# Design review: an antibody Fv against a Staphylococcaceae globin

The target is a globin from Staphylococcaceae. The site is a largely helical surface with adjoining loops, mixing hydrophobic side chains with arginines and histidines.

Target sequence: MTSPYEAIGQEKLYAVIDRFYDYVKADDRINHLFPAELNETARKQKQFLTQFLGGPSLYTEEHGHPMLRMRHLPFQITPAARDAWLENMHRALDDFEIDEPVKNYIFERLSLTATHMVNTE

Starting Fv: VH: QVQLVQSGAEVKKPGASVKVSCKASGYTSTSDIDNWVRQAPGQGLEWMGEINLFLNTIYYDEKFQGRVTMTRDTSISTAYMELSRLRSDDTAVYYCARGDYSYGDYLEYWGQGTTVTVSS VL: DIQMTQSPSFLSASVGDRVTITCRASQSIGNYLAWYQQKPEKAPKRLIYKASNLASGVPSRFSGSGSGTEFTLTISSLQPEDFATYYCQQSVGYPLTFGQGTKLEIK

Predicted structure:
């Protein structure tokens, strides 16, 4: 099987990410965890998720190691914030035509990652 | 139970390289993080580097940059650490450790250790 | 690099004693701290992960607490098999770093 990145393709992955941040911007449950302007946030997320899903190491090449745990320490990442993040990501994934096995795989891995970032009850 | 079995003791001369293997035995390893840790005689634990297959990242401690290469052959569940240009102060016991990224348990299972002695 | 400092470096105690070992990080590490036990000529064994989660198969007399920069490993009633060297380790910043160790000996 090809990588999840190859299966979804760059164009569709980037479109999902752009849609996701549209939803995040409008979601008062979590938008306070993000900068007011999301252009750079989205660009970095595209680089990270490309790498995360088995594509080129775009994030590491420009930004070095992702340091996810360290980068999330300054924020109160509650289970509720995690759930809101995942709801918006699931919604964005559903807006595009993606093979169900690929979509489910991507969402499952993102769910595990998001849960690992929870640092506040 | 997961067990990590490492290759046997090595005696090397300065300037040589050593490659230590670490094979998971037992049931299904969902472990996606390999760590290598060494311990010089009478000293504490020193972390060397990590392969993270969940994030697709590798990190080597700066002390070992340029001398260490870490790999994992997933088809045989075996991790490798190669250290080149050996010096006498590389004499240590080398441990592999595996963990699970999503559970935050990074050095969950440890190999038995491989003694590497570097002497002229 | 995040430096981990254990206190004390050496501890002498009797069977049945309550023992406390502390670990201080040079900067906040959240709860990304683990504790390991190492006996002579043996590999380390994981006791606690994410500051307070007891590893499977580890006796309930072991407990961990703390967050941010200060952490504690407690053994509520010391047993003969608990005499070992204990290490804390942070897993938030790279390189990952261990404390210098606390050697626990029989009094």
């Amino acid at each position: 099987m090809t990588s999840p990145y190859e299966a979804i393709g760059q164009e569709k992955l980037y479109a999902v990410i752009d849609r996701f941040y549209d939803y995040v911007k409008a979601d008062d449950r979590i938008n306070h965890l993000f900068p007011a302007e999301l252009n750079e946030t989205a660009r970095k997320q595209k680089q990270f998720l490309t790498q995360f899903l088995g594509g080129p190491s775009l994030y590491t090449e420009e930004h070095g190691h992702p340091m996810l745990r360290m980068r999330h320490l300054p924020f109160q990442i509650t289970p509720a914030a995690r759930d809101a993040w995942l709801e918006n990501m699931h919604r964005a994934l559903d807006d595009f035509e993606i093979d169900e096995p690929v979509k489910n795989y991507i969402f499952e891995r993102l769910s595990l990652t998001a849960t690992h970032m929870v640092n506040t009850e | 139970q997961v067990q990590l079995v490492q290759s046997g003791a090595e005696v090397k001369k300065p300037g040589a390289s050593v490659k230590v293997s670490c094979k998971a035995s037992g049931y299904t390893s969902t472990s996606d993080i390999d760590n290598w840790v060494r311990q010089a005689p009478g000293q504490g634990l020193e972390w060397m580097g990590e392969i993270n297959l969940f994030l697709n990242t590798i990190y080597y401690d700066e002390k070992f940059q340029g001398r260490v290469t870490m790999t994992r052959d997933t088809s045989i569940s075996t991790a490798y650490m190669e250290l080149s240009r050996l010096r006498s102060d590389d004499t240590a016991v080398y441990y592999c450790a595996r963990g699970d990224y999503s559970y935050g348990d990074y050095l969950e299972y440890w190999g038995q250790g491989t003694t590497v002695t570097v002497s002229s | 690099d995040i430096q981990m400092t254990q206190s004390p470096s050496f501890l002498s105690a009797s069977v049945g004693d309550r023992v406390t070992i502390t670990c201080r990080a040079s900067q906040s590490i959240g709860n990304y701290l683990a504790w390991y036990q190492q006996k002579p000529e043996k590999a380390p064994k994981r006791l606690i992960y994410k500051a307070s989660n007891l590893a499977s198969g580890v006796p309930s007399r072991f407990s961990g607490s703390g967050s941010g920069t200060e952490f504690t490993l407690t053994i509520s009633s010391l047993q003969p098999e608990d005499f070992a060297t204990y290490y804390c380790q942070q897993s938030v910043g790279y390189p990952l770093t261990f404390g210098q160790g606390t050697k626990l000996e029989i009094k």

None of these binders has been made or tested; all structures and binding effects are predictions. Binder residues are marked HC (heavy chain) or LC (light chain), and unmarked residues are the target's. Numbering is sequential along each chain. Each step alters the template, the best design so far.

## Step 1: HC Y101G and LC S28V

HC Y101, in CDR-H3, rests against H116 and hydrogen-bonds to it through its own backbone, while LC S28 grazes L73. The predicted effect is neutral, and the template stays. Glycine makes no lasting contact, but HC Y103 now meets H116, which may compensate. Valine still only grazes L73.

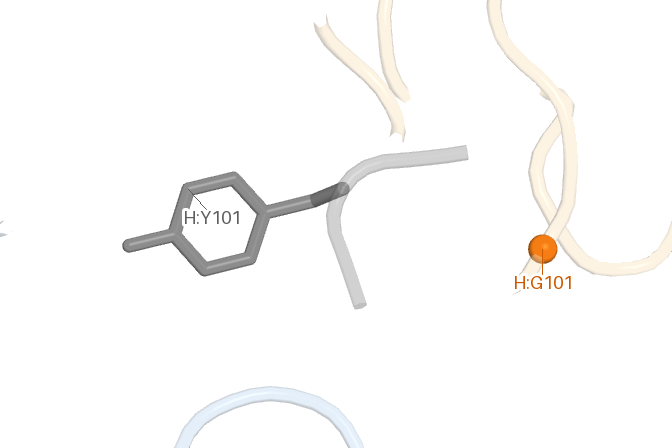
HC Y101G is shown with the old binder laid onto the new pose, old side chain gray and new orange; target residues, blue in other close-ups, are too distant to draw. The close-ups each come from a single predicted structure, whose polar contacts are dashed; the discussion ignores those that don't recur across predictions.

## Step 2: HC L55V, Y59N and S102D

In CDR-H2, HC L55 lies against F52 and L68, and HC Y59 against H65 and M67. HC S102 touches L112. The variant is predicted to bind far more weakly and is dropped. It has no reliable pose; smaller side chains or a charge beside L112 could each spoil hydrophobic packing.

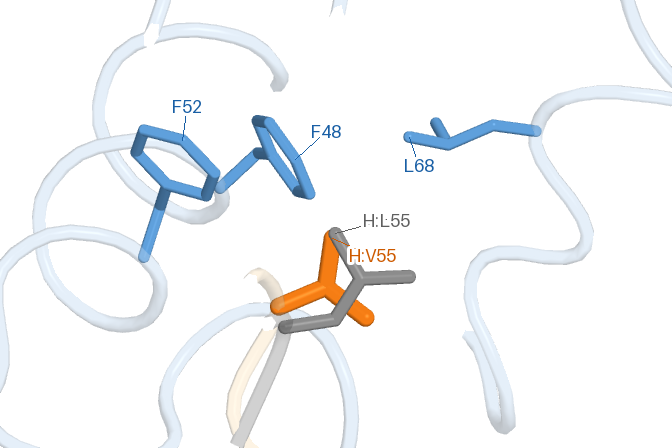
HC L55V is shown with target F48, F52 and L68.

## Step 3: HC F54Y

HC F54 sits among F52, R109 and L112, its backbone hydrogen-bonded to R109. Tyrosine ranks about the same and is not adopted. It adds hydrogen bonds to T113 and the R109 backbone but loses L112, while HC L55 loses L68. Polar gains may simply offset lost packing.

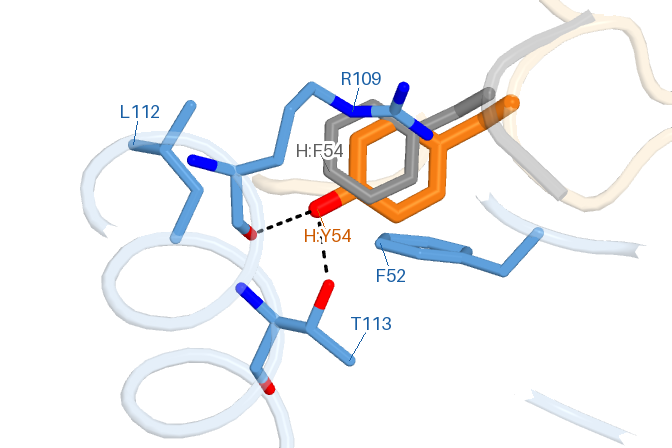
HC F54Y is shown with target F52, R109, L112 and T113.

## Step 4: LC I29L, G30D and V92K

LC I29 and LC G30 brush L73 from CDR-L1, while LC V92 in CDR-L3 presses against R69, M70 and L73. The predicted effect is strongly negative, so the template stands. No dependable pose emerges. New charges probably suit the L73 patch poorly, and lysine may also repel R69.

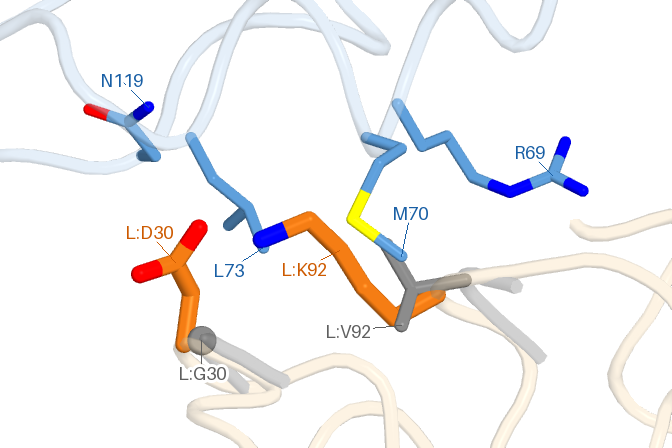
LC V92K and LC G30D are laid onto the earlier design's pose, beside target R69, M70, L73 and N119.

## Step 5: HC L53P, HC Y103V and LC S91T

Neither HC L53 nor HC Y103 contacts the target steadily, and the LC S91 backbone hydrogen-bonds to R69. Predicted binding is essentially unchanged, and the swaps are set aside. Proline just reaches R109, and valine H116. Threonine keeps the R69 bond, as expected of a backbone interaction.

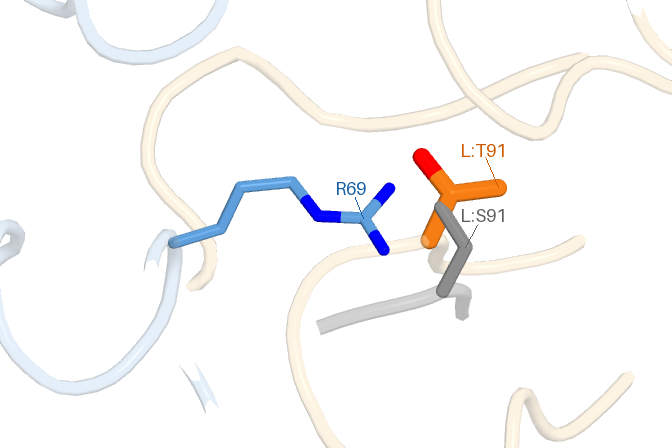
LC S91T is shown with target R69.

## Step 6: LC Q27V and Y32N

LC Q27 skims M70. LC Y32 leans on R69 and L73 and hydrogen-bonds to the H116 backbone. The pair ranks about level with the template, which remains. Valine has no steady contact, while asparagine hydrogen-bonds to R69, perhaps making up for the missing ring.

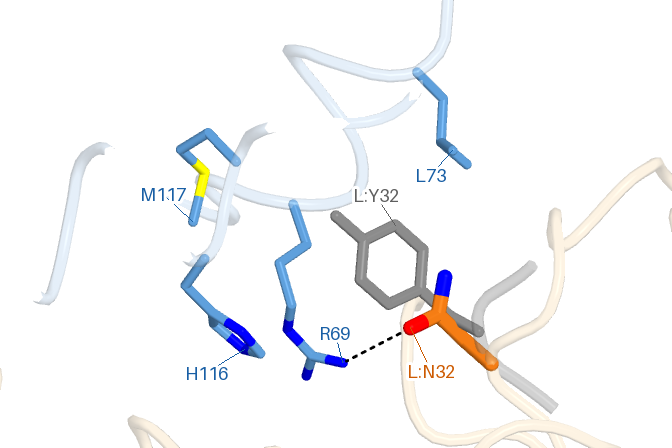
LC Y32N is shown with target R69, L73, H116 and M117.

## Step 7: HC F54Y, L55F and S102V

HC F54 and HC L55 together cover F52, L68, R109 and L112, and HC S102 also touches L112. This is a poorer predicted binder and is discarded. Its pose is uncertain. Since HC F54Y alone is neutral, suspicion falls on the bulkier phenylalanine, the lost serine hydroxyl, or the combination.

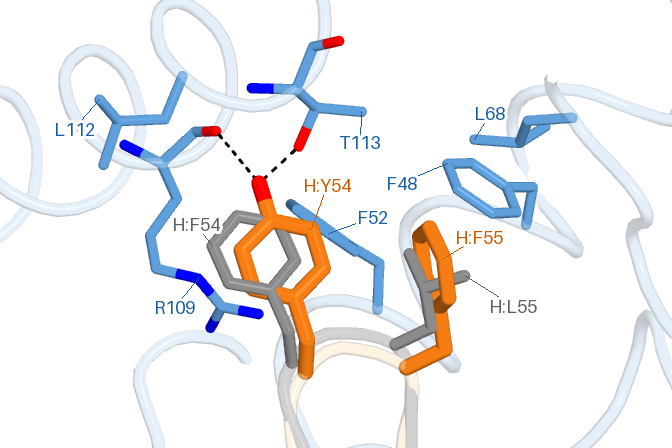
HC F54Y and HC L55F are shown with target F48, F52, L68, R109, L112 and T113.

## Step 8: HC F54L and LC G30L

HC F54 contacts F52, R109 and L112, whereas LC G30 hardly reaches L73. The swaps are predicted to strengthen binding, and both enter the template.

HC L54 keeps the ring's partners and adds T113. LC L30 settles against L73 and N119, and LC Y32 gains N119 and a hydrogen bond to the V118 backbone. The HC L53 backbone now bonds to R109, though HC Y106 slips off R69. Broader packing plausibly explains the gain, but neither leucine can be credited alone.

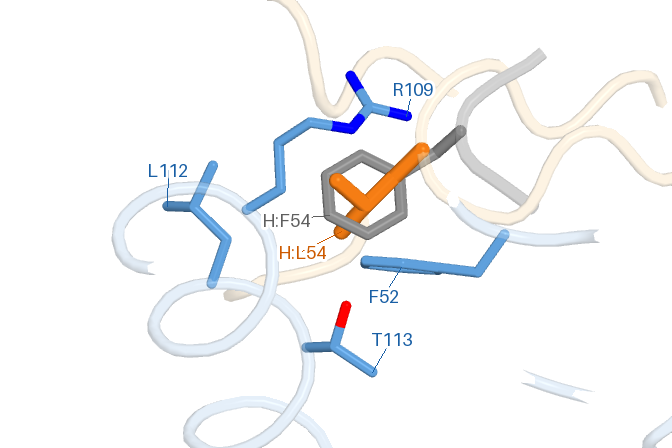
HC F54L is shown with target F52, R109, L112 and T113.

## Step 9: LC V92Q

In the new template, LC V92 rests against R69 and L73. Glutamine ranks far worse, so valine stays. The variant cannot be placed with confidence. This position probably needs a compact nonpolar side chain, which also fits the lysine result in step 4.

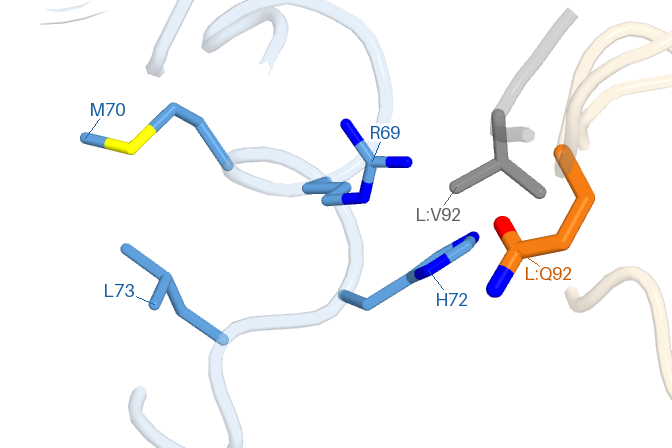
LC V92Q is shown with target R69, M70, H72 and L73.

## Step 10: HC L55F, HC S102F and LC S28M

HC L55 nestles against F52 and L68. HC S102 lightly touches L112, T115 and H116, as LC S28 does L73. Predicted binding weakens sharply, and nothing is kept. With no trustworthy pose, crowding by the new rings is only an inference, although HC L55F also features in step 7.

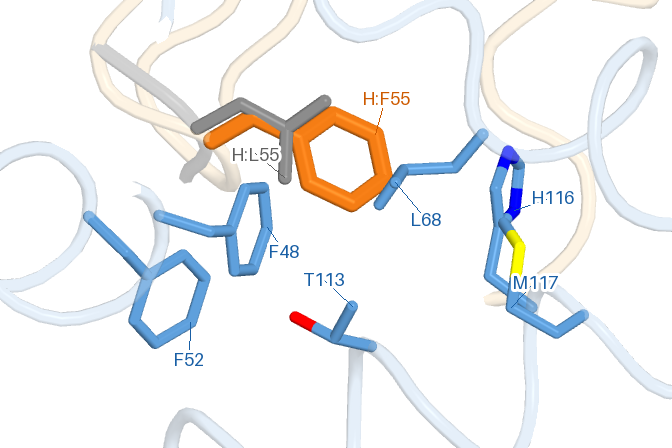
HC L55F is shown with target F48, F52, L68, T113, H116 and M117.

## Step 11: HC T57N and Y59Q

HC T57 hydrogen-bonds to H65 and lies against H65 and P66, while HC Y59 covers H65 and M67. The predicted effect is negative, leaving the template unchanged. Asparagine bonds to T60 and H65 but gives up the packing, and glutamine retains only H65. LC Y32 also loses N119, and LC V92 loses R69. Close packing on this target loop may matter more than added hydrogen bonding.

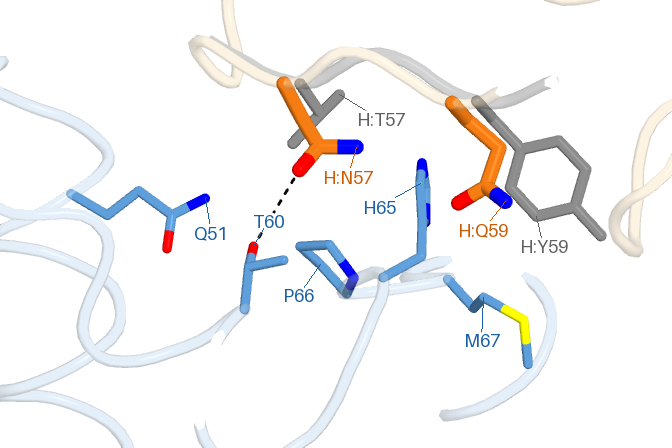
HC T57N and HC Y59Q are shown with target Q51, T60, H65, P66 and M67.

## Step 12: HC I33T, L53P and Y106E

HC I33 has no steady target contact, the HC L53 backbone bonds to R109, and HC Y106 only brushes R69. The variant is predicted to bind more tightly and becomes the template.

Glutamate forms a salt bridge with R69, proline preserves the R109 bond, and threonine stays off the target. HC S102 gains a hydrogen bond to the L112 backbone and framework residue LC I2 meets M70, while HC Y59 loses M67. Charge pairing is the likeliest contributor, though no variant isolates it.

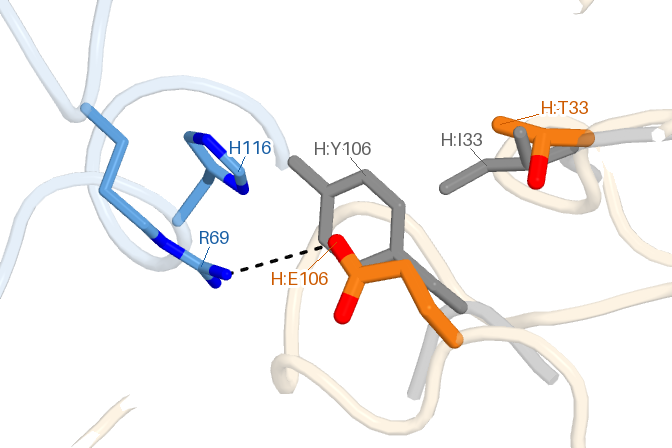
HC Y106E and HC I33T are shown with target R69 and H116.

## Step 13: LC A55D

LC A55, in CDR-L2, makes no lasting contact with the target. The swap ranks about the same, and alanine is retained. Aspartate finds no target partner either, presumably lying too far from the arginines to help.

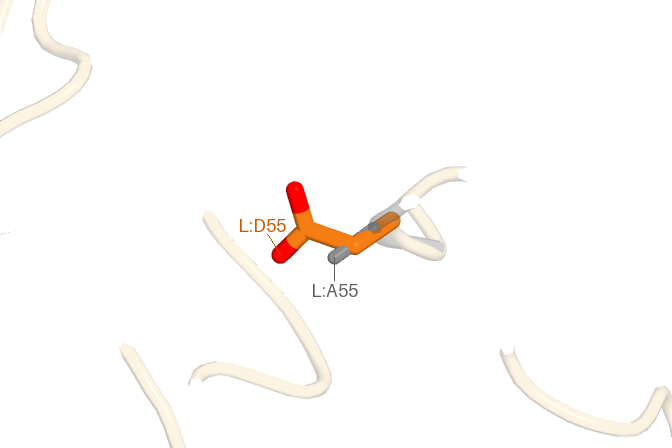
LC A55D is shown, with no target residue near enough to draw.

## Step 14: HC P53Y and LC L30W

HC P53 bonds to R109 through its backbone, and LC L30 lies against L73 and N119. The result is a much poorer predicted binder and is not carried forward.

Tyrosine scarcely touches R109, HC L54 and HC S102 lose interactions with L112, and HC Y103 leaves T115. Yet tryptophan keeps leucine's partners and bonds to the N119 backbone, and the heavy chain gains contacts with Q51, M67 and R69. Disruption around L112 may be responsible, but the contacts do not fully explain so large a drop.

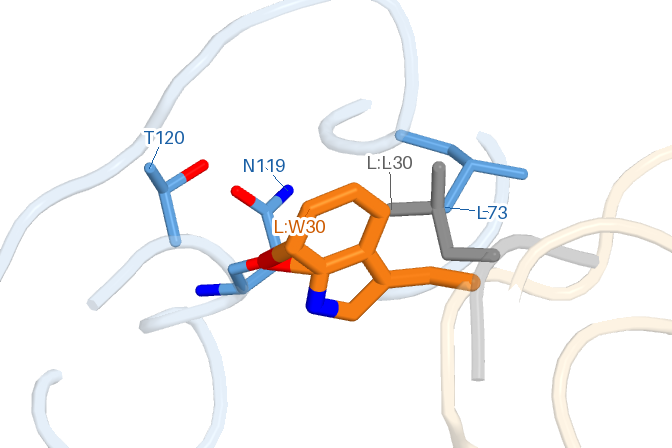
LC L30W is shown with target L73, N119 and T120.

## Step 15: HC T30S, LC G93F and LC Y94A

HC T30 grazes R109 and L112, LC G93 skims M70, and LC Y94 presses on H65 and M67. These swaps are predicted to weaken binding greatly, so the template holds. No convincing pose is found. Alanine probably uncovers H65 and M67, and phenylalanine in place of glycine may distort CDR-L3.

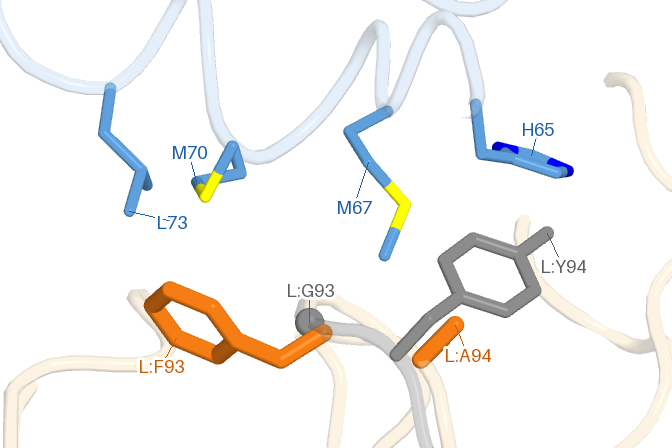
LC Y94A and LC G93F are shown with target H65, M67, M70 and L73.

## Step 16: HC S102T

HC S102 touches L112, hydrogen-bonds to its backbone, and shares a backbone-to-backbone bond with H116. The predicted effect is positive, and threonine joins the template. It keeps the L112 interactions and adds packing against T115, although the H116 bond is gone. The extra methyl group likely fills space while the hydroxyl stays engaged. Aspartate, valine and phenylalanine lack that hydroxyl and appear only in poorer variants, always alongside other swaps.

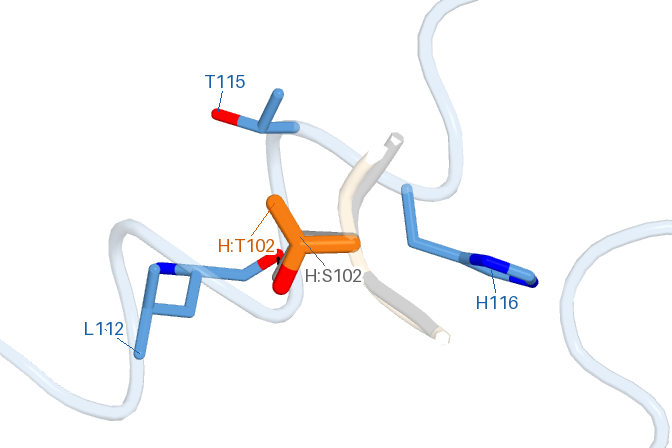
HC S102T is shown with target L112, T115 and H116.

## The resulting design

The best design is that of step 16, carrying HC I33T, L53P, F54L, S102T and Y106E, plus LC G30L. It ranks far better than the start, and its interface is predicted with moderate confidence.

Final Fv: VH: QVQLVQSGAEVKKPGASVKVSCKASGYTSTSDTDNWVRQAPGQGLEWMGEINPLLNTIYYDEKFQGRVTMTRDTSISTAYMELSRLRSDDTAVYYCARGDYTYGDELEYWGQGTTVTVSS VL: DIQMTQSPSFLSASVGDRVTITCRASQSILNYLAWYQQKPEKAPKRLIYKASNLASGVPSRFSGSGSGTEFTLTISSLQPEDFATYYCQQSVGYPLTFGQGTKLEIK

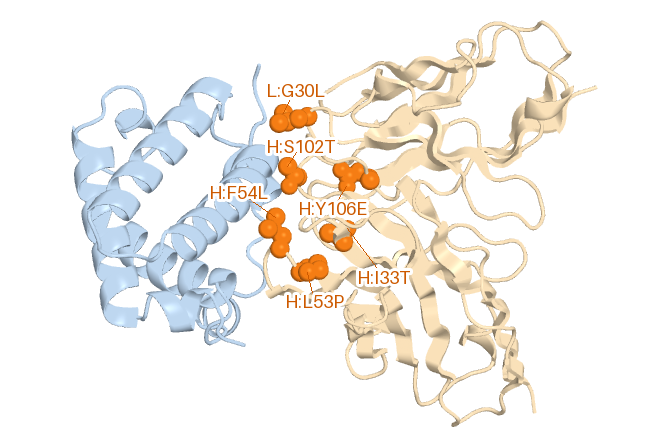
The whole final complex is shown with the target pale blue, the binder pale orange, and side chains that differ from the start as orange spheres.

## What this target wants

The predictions favor medium-sized nonpolar side chains on two patches. HC L54 and HC L55 cover the surface around F48, F52, L68 and L112, while LC L30 and a compact LC V92 cover L73. On the H65 to M67 loop, they favor keeping the packing of HC T57 and the rings of HC Y59 and LC Y94.

Among polar contacts, they favor a small hydroxyl-bearing residue at HC 102, with threonine ahead of serine, and probably an acid at HC 106 facing R69. The best design also holds R109 with the backbones of HC P53 and HC L54.

The clearest thing to avoid is a long polar side chain at LC 92. On the less direct evidence of combined swaps, the predictions also disfavor resizing HC L55, stripping the rings from HC Y59 or LC Y94, placing aspartate or tryptophan at LC 30, and adding aromatic bulk at HC 53, HC 102 or LC 93.